The surface this nanobody covers on the ribonuclease P protein component from Actinomycetes is made of helical segments, neighboring strands and the loops around them. It is rich in arginine, with nonpolar side chains set among the charges.

The target sequence: MLAPSQRIGHSRDFTRAVRHGRRVRRGHLVAHIAPADEMTRCGFIVSKAVGNSVIRHRVTRRLRALCHDQYADLPPSSLVVLRALPSAGAASFDALRADLRQIAGTVRTR

The starting nanobody: QVQLVESGGGLVQAGGSLRLSCAASGSIENAILMGWYRQAPGKQRELVAAIIGNGSIDYADSVKGRFTLSRDNAKNTVYLQMNSLKPEDTAVYYCNVLYEKDYWGQGTQVTVSS

Predicted structure:
Amino acid sequence: MLAPSQRIGHSRDFTRAVRHGRRVRRGHLVAHIAPADEMTRCGFIVSKAVGNSVIRHRVTRRLRALCHDQYADLPPSSLVVLRALPSAGAASFDALRADLRQIAGTVRTR
Amino acid sequence: QVQLVESGGGLVQAGGSLRLSCAASGSIENAILMGWYRQAPGKQRELVAAIIGNGSIDYADSVKGRFTLSRDNAKNTVYLQMNSLKPEDTAVYYCNVLYEKDYWGQGTQVTVSS
Repeated sequence: MLAPSQRIGHSRDFTRAVRHGRRVRRGHLVAHIAPADEMTRCGFIVSKAVGNSVIRHRVTRRLRALCHDQYADLPPSSLVVLRALPSAGAASFDALRADLRQIAGTVRTR
Repeated sequence: QVQLVESGGGLVQAGGSLRLSCAASGSIENAILMGWYRQAPGKQRELVAAIIGNGSIDYADSVKGRFTLSRDNAKNTVYLQMNSLKPEDTAVYYCNVLYEKDYWGQGTQVTVSS
């Protein structure tokens, strides 16, 4: 589980990442990545386009777990907002895991 | 294409209230961000308030406690309730909805007299 210090706590940071951040799309996910002052923090956007509230909560839990598991592989000192595309509602956990690994690999080499 | 129709601007005395409305021609439920920006003469356009797709709301510091952003998804409409207005709030207010592409209204003038 992500620690509170590893989560985006301010809506302004979401807005900054979404509007001005680098966008990286892999499979069912789009990452919005912007600089942070200290440690990397994760945030999640799962809109109603993904599914009903049960589906959205499940996708959010999965993304949160994946960010925890792959935290060391995320870009350092960054806001990382993961936005679920509508297809994420039907995606397997392993598919989402692969998507995040591809995102992390892309942003670390660029 | 999404069309945005703004209403509710006008002239009001300091301390007064206005409510801006923005009706979208399409569903706003899947927007990444929706809200209001403003531009005063000689200044850059700045965020006033925005609802993010996770449901949180980002307010500019200068309007916190005075302005309230809300939405009605059934009507595809975003509202900005502006209370305790100050002359510094005088600007053109623009509705904005972000999907994969940005959509902007034409702007509505708000003028706050002292």

Numbering runs sequentially along each chain rather than following an antibody scheme. Every structure here is a computer model, and every binding outcome is a prediction rather than a measurement. Each round mutates the best design so far, called the reference, and is judged against it. Headings name nanobody positions.

## Round 1: Asp58 and Asn96

Glycine in place of Asp58, together with leucine in place of Asn96, is expected to hurt badly. In the starting design, Asp58 in CDR2 forms a salt bridge with target Arg12, hydrogen-bonds to Thr15 and rests against Ser11. Asn96 in CDR3 hydrogen-bonds to target Arg19. Neither new side chain can make such polar bonds, but the variant cannot be placed reliably on the target, and the blame cannot be divided.

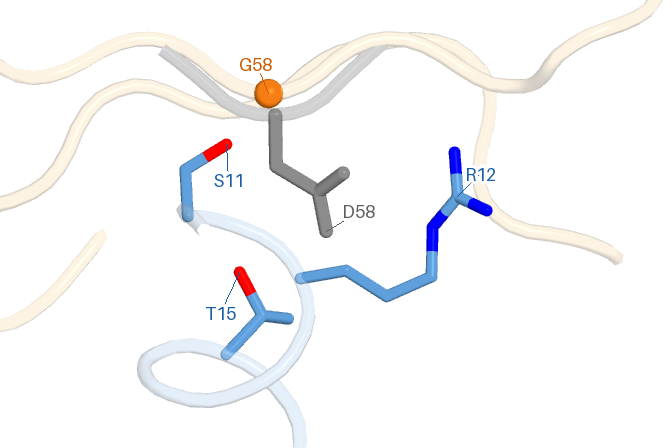
Glycine in place of Asp58, laid onto the earlier pose near target Ser11, Arg12 and Thr15, with the old side chain gray, the new one orange and target residues blue. The close-ups each come from a single predicted structure, whose polar contacts are dashed; only those that persist from model to model count as bonds in the text.

## Round 2: Tyr59

The calculation favors arginine in place of Tyr59, and this variant becomes the reference. The backbone of this CDR2 tyrosine hydrogen-bonds to target Arg12, whereas the arginine has no consistent contact. Elsewhere, binder Leu98 settles against target Val18 and Arg19, while binder Asn54 leaves Phe14. The benefit may be indirect, since the contacts at position 59 do not explain it.

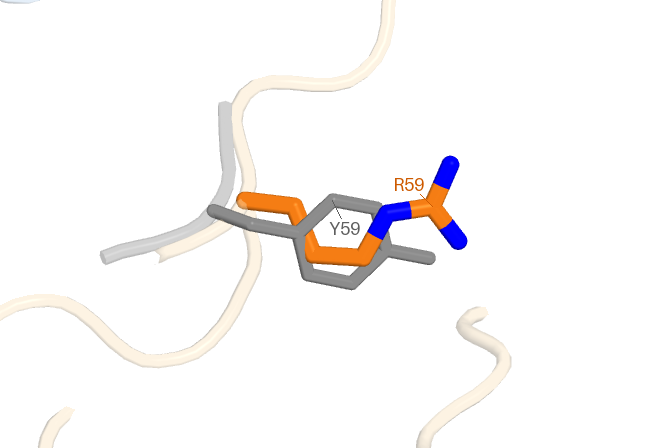
Arginine in place of Tyr59, with no target residue near enough to be drawn.

## Round 3: Leu98

Isoleucine in place of Leu98 is strongly disfavored. The CDR3 leucine touches target Val18 and Arg19, but isoleucine keeps only Arg19. The two are equally large and similarly greasy, so shape is the likely issue: isoleucine branches closer to the backbone and apparently cannot reach the valine.

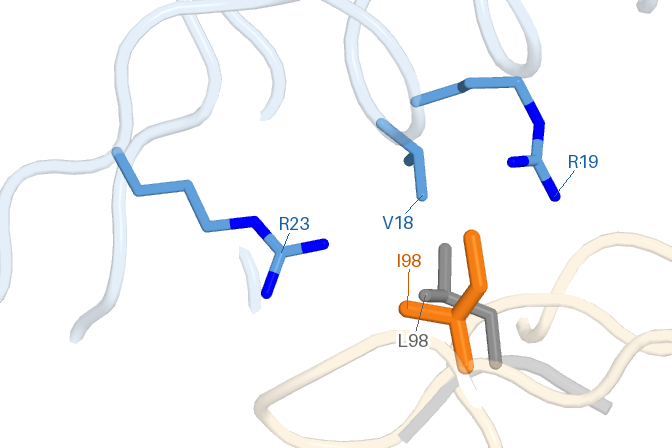
Isoleucine in place of Leu98, beside target Val18, Arg19 and Arg23.

## Round 4: Leu33

With methionine in place of Leu33, predicted binding is essentially unchanged, and the reference keeps its leucine. Both side chains lie against target Thr15 and Arg19. This CDR1 position seems to accept either a branched or a flexible nonpolar residue of similar bulk.

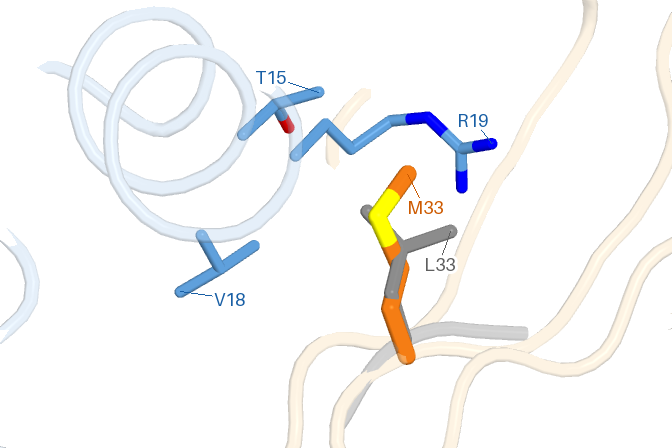
Methionine in place of Leu33, near target Thr15, Val18 and Arg19.

## Round 5: Ile32

Phenylalanine in place of Ile32 is expected to hurt considerably. The CDR1 isoleucine sits against target Val18 and Arg83; the ring keeps Arg83 but trades Val18 for Ile45. Binder Leu98 loses Val18 and Arg19, and Asn54 loses Ile45. Binder Leu33 does reach Val18, and Asp102 gains a salt bridge with target Arg23, but the bulky ring seems to disturb more than these repair.

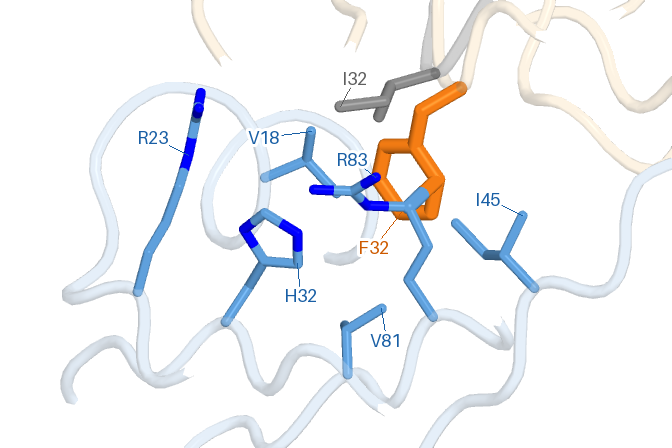
Phenylalanine in place of Ile32, among target Val18, Ile45 and Arg83.

## Round 6: Glu29 and Ser56

Leucine in place of Glu29, with arginine in place of Ser56, is expected to help greatly, and both enter the reference. The original residues only graze the target. In CDR1, Leu29 now leans on target Lys48, whose long carbon chain offers nonpolar surface, and makes a backbone hydrogen bond to Ser47. In CDR2, Arg56 lies against target Phe14 and hydrogen-bonds to the backbone of Gly9.

Meanwhile, binder Leu33 moves from Thr15 to Val18, and Leu98 lets go of Arg19. Both mutated positions are more engaged, though this round cannot apportion the credit.

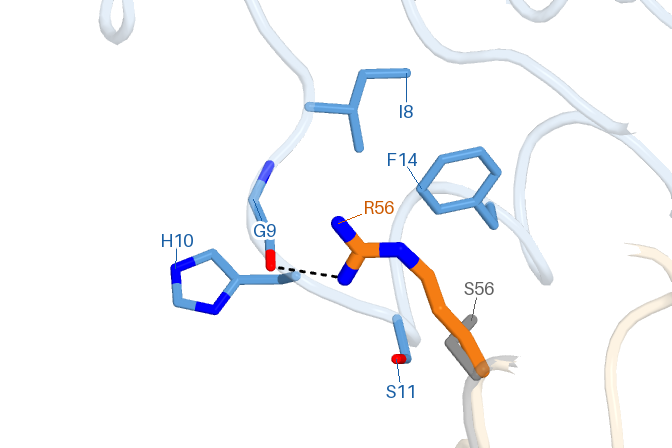
Arginine in place of Ser56, alongside target Gly9, Ser11 and Phe14.

## Round 7: Gly53 and Arg56

Pairing valine in place of Gly53 with leucine in place of Arg56 is heavily disfavored. Gly53 in CDR2 skims target Ile45, Val46 and Ser47. Valine presses against Ser47, and binder Leu29 loses its hydrogen bond there. Leu56 keeps target Phe14, but its side chain cannot bond to Gly9. Binder Ile52 also slips off Ser11. Crowding at 53, the missing bond at 56, or both could be responsible.

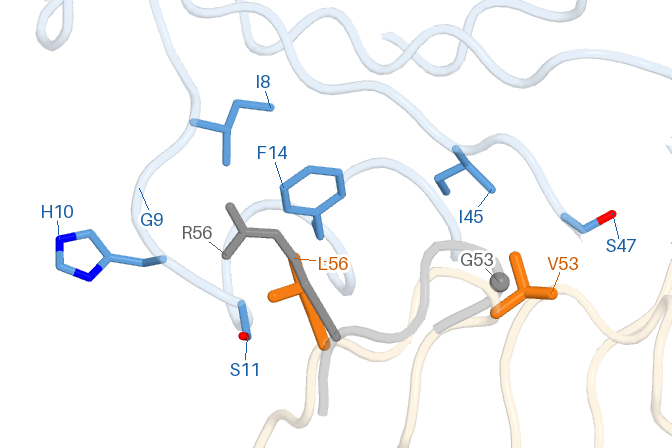
Valine in place of Gly53 and leucine in place of Arg56, near target Gly9, Phe14, Ile45 and Ser47.

## Round 8: Arg56 and Asp58

Leucine in place of Arg56, this time with glutamate in place of Asp58, is expected to hurt severely. Leu56 again holds target Phe14 without the Gly9 bond. Asp58 in the current reference touches target Ser11 and Arg12 and hydrogen-bonds to Thr15, with no salt bridge. The longer glutamate retains Arg12 and Thr15 but loses Ser11. Preserving the charge at 58 is not enough for this pair, though neither mutation can be singled out.

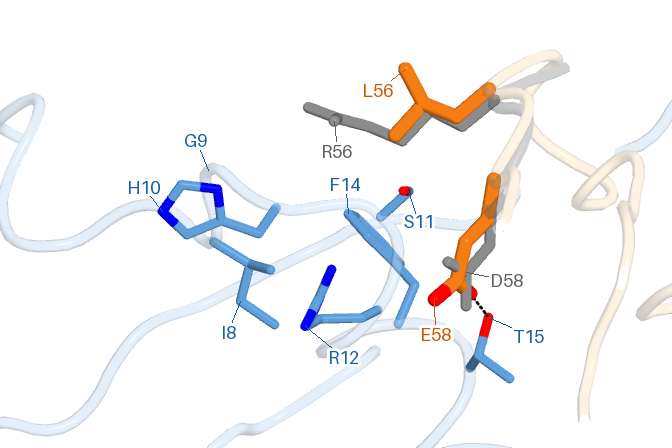
Glutamate in place of Asp58 and leucine in place of Arg56, near target Gly9, Ser11, Arg12, Phe14 and Thr15.

## Round 9: Ile32

The calculation strongly disfavors glutamine in place of Ile32. Glutamine still meets target Arg83 but gives up Val18, and binder Leu98 loses Val18 as well. A polar amide is a poor partner for valine. As with phenylalanine, the cost probably comes from upsetting the close nonpolar fit around that residue.

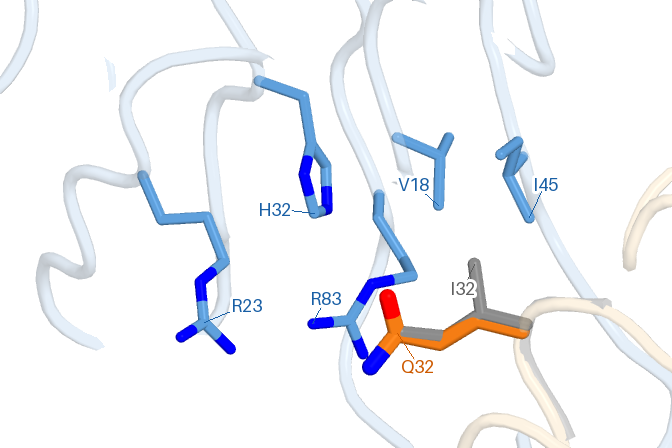
Glutamine in place of Ile32, near target Val18, Ile45 and Arg83.

## Round 10: Arg56

Restoring serine in place of Arg56 is expected to hurt. The short serine merely brushes target Ser11, giving up the Gly9 bond and the contact with Phe14, while binder Leu33 drifts from Val18 back to Thr15. Because Leu29 stays, this round shows that the arginine contributes in its own right, probably through its reach and its hydrogen-bonding tip.

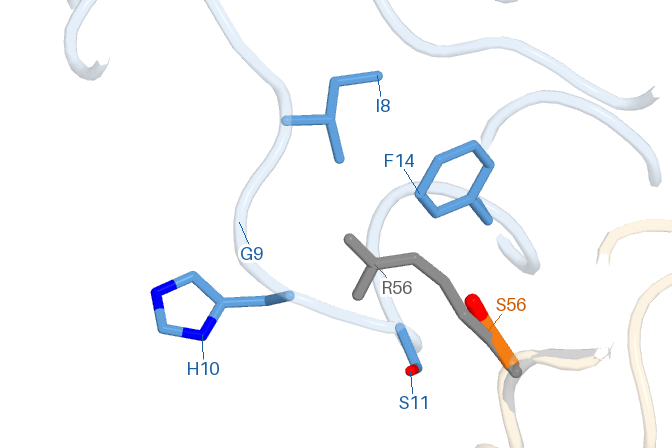
Serine in place of Arg56, beside target Gly9, Ser11 and Phe14.

## Round 11: Asp58

Leucine in place of Asp58 is disfavored by a wide margin. No dependable bound arrangement emerges, so the new contacts are unknown. Leucine resembles aspartate in outline, but it cannot hydrogen-bond to target Thr15 or complement the positive charge of Arg12. That suggests polarity matters here.

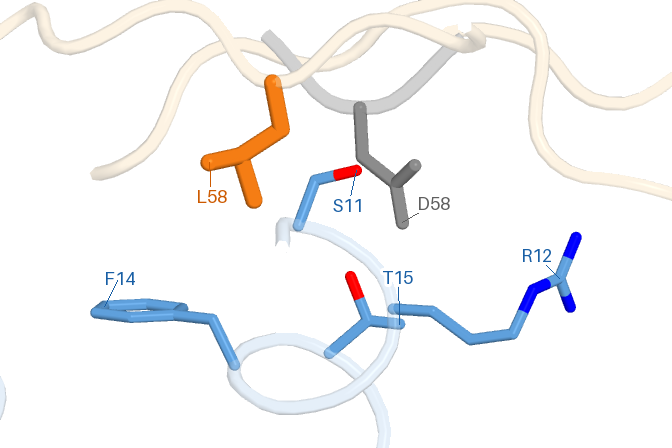
Leucine in place of Asp58, near target Ser11, Arg12 and Thr15.

## Round 12: Ile52

Threonine in place of Ile52 is expected to hurt a great deal. This CDR2 isoleucine spans target Ser11, Phe14 and Ile45, whereas threonine retains just a glancing contact with Ile45. Binder Leu98 also loses Val18. Threonine shares isoleucine's branching but is smaller and more polar, and likely leaves this largely nonpolar patch underfilled.

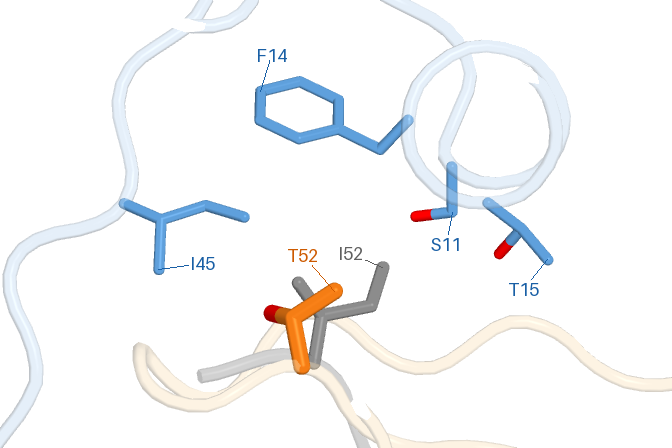
Threonine in place of Ile52, facing target Ser11, Phe14 and Ile45.

## Round 13: Asn30 and Ile52

Glycine in place of Asn30, combined with proline in place of Ile52, is sharply disfavored. Position 30 in CDR1 stays at the fringe of target Ser47 and Ala49. Proline keeps Phe14 but loses Ser11 and Ile45, and the nanobody shifts. Binder Ile32 leaves Val18 and Asn54 leaves Phe44 and Ile45, although Leu29 and Leu33 find new contacts. Poorer coverage at 52 would echo the threonine result, but either mutation could alter its loop's backbone.

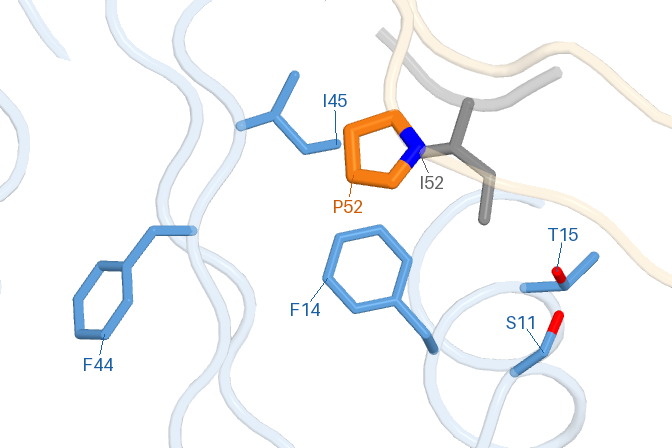
Proline in place of Ile52, near target Ser11, Phe14, Phe44 and Ile45.

## Round 14: Ile57 and Glu100

Histidine in place of Ile57 and methionine in place of Glu100 are together expected to hurt. Both positions keep their backbone hydrogen bonds, 57 in CDR2 to target Ser11 and 100 in CDR3 to target Arg23. Neutral methionine, however, cannot form glutamate's salt bridges with Arg23 and Arg83. That loss plausibly outweighs a new backbone bond from binder Arg59 to Arg12, though the histidine may also play a part.

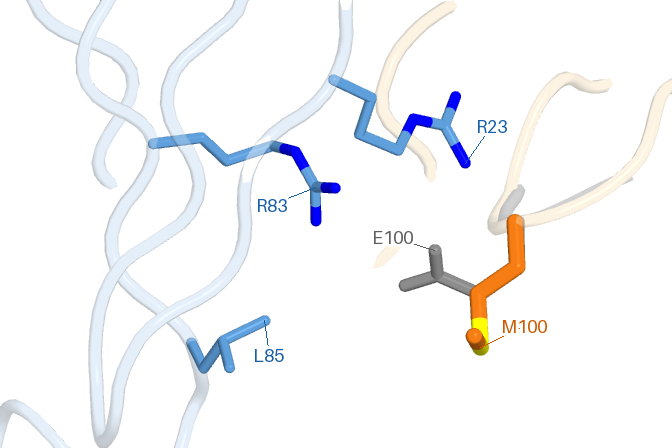
Methionine in place of Glu100, beside target Arg23, Arg83 and Leu85.

## Round 15: Gly53

The calculation weighs heavily against phenylalanine in place of Gly53. The ring makes seemingly attractive contacts with target Phe14, Phe44 and Ile45. Yet binder Leu29 loses its bond to Ser47, and Ile32 and Leu33 both come off Val18. Valine at 53 was accompanied by the same lost Ser47 bond, which suggests that added bulk here pushes CDR1 out of position.

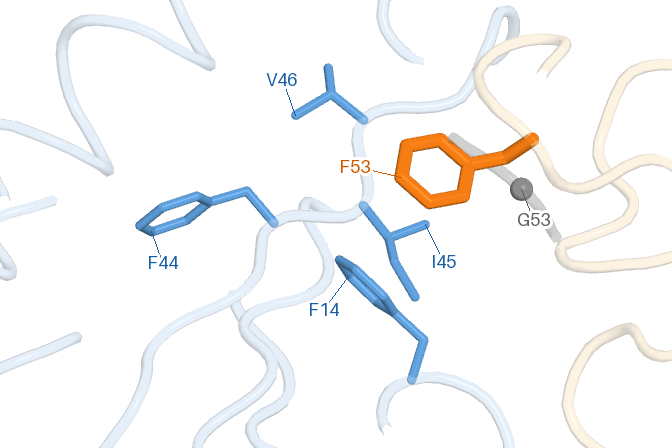
Phenylalanine in place of Gly53, against target Phe14, Phe44 and Ile45.

## Round 16: Ile32 and Asp102

Valine in place of Ile32, along with tyrosine in place of Asp102, is expected to hurt markedly. The model finds no convincing placement for this variant. Valine shortens the side chain that meets target Val18 and Arg83, and tyrosine removes the CDR3 charge that pairs with target Arg19. Either could matter.

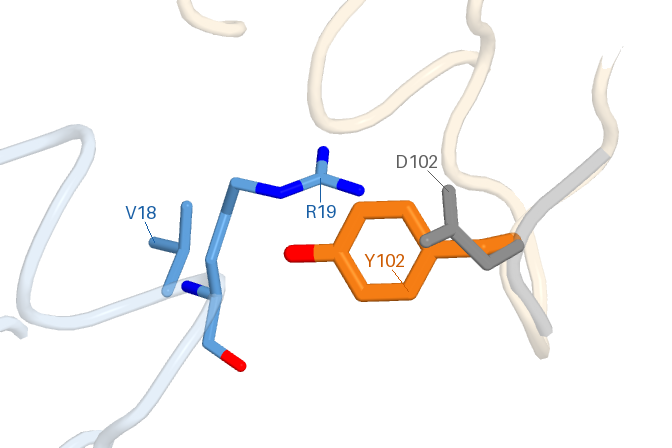
Tyrosine in place of Asp102, laid onto the earlier pose near target Val18 and Arg19.

## Round 17: Ile32

Serine in place of Ile32 is strongly disfavored. It keeps target Arg83 but, like phenylalanine and glutamine, misses Val18. Binder Glu100 also loses its salt bridges with Arg23 and Arg83, while Asp58 moves against Thr15. The isoleucine may therefore both cover Val18 and help position nearby contacts.

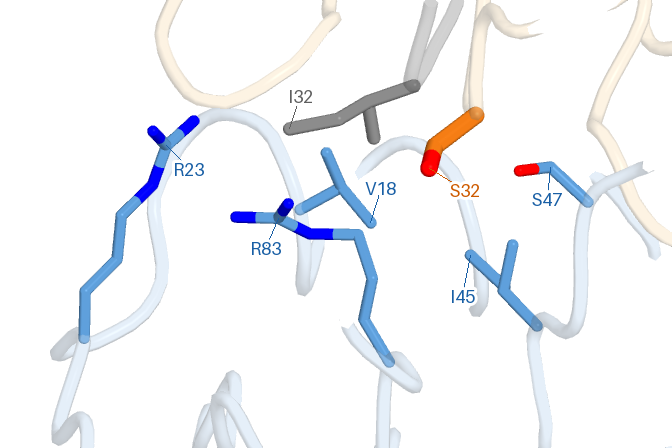
Serine in place of Ile32, near target Val18, Arg23 and Arg83.

## What this target wants

The best design is the reference from round 6, with leucine in place of Glu29, arginine in place of Ser56 and arginine in place of Tyr59. The calculation favors it strongly over the start and models its interface with confidence.

Its sequence: QVQLVESGGGLVQAGGSLRLSCAASGSILNAILMGWYRQAPGKQRELVAAIIGNGRIDRADSVKGRFTLSRDNAKNTVYLQMNSLKPEDTAVYYCNVLYEKDYWGQGTQVTVSS

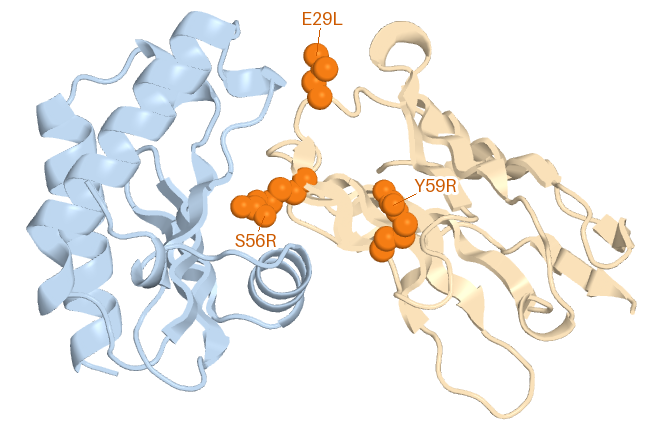
The final complex, with the target pale blue, the binder pale orange and the side chains that differ from the start as orange spheres.

The predictions favor closely fitted nonpolar side chains over target Val18, Phe14 and Ile45: isoleucine at binder positions 32 and 52, leucine at 98, and leucine at 33, where methionine did as well in an earlier reference. Position 53 is best left as glycine.

Around that core, they favor a long hydrogen-bond donor at 56, with arginine reaching target Gly9 past Phe14, and aspartate at 58 beside Arg12 and Thr15. Leu29 against target Lys48 belongs to the best design but is never tested alone, and Arg59 is favored without a steady contact.

The target's arginines are met by polar and acidic partners: binder Tyr37, Asn96 and Asp102 at Arg19, and Glu100 at Arg23 and Arg83. Keeping these is consistent with the predictions, although the CDR3 residues change only in paired mutations and Tyr37 is untested.

The changes to avoid, by these calculations, are bulk at 53, a nonpolar residue at 58, shrinking 52 or 56, and reshaping 32 or 98 so that they lose hold of target Val18.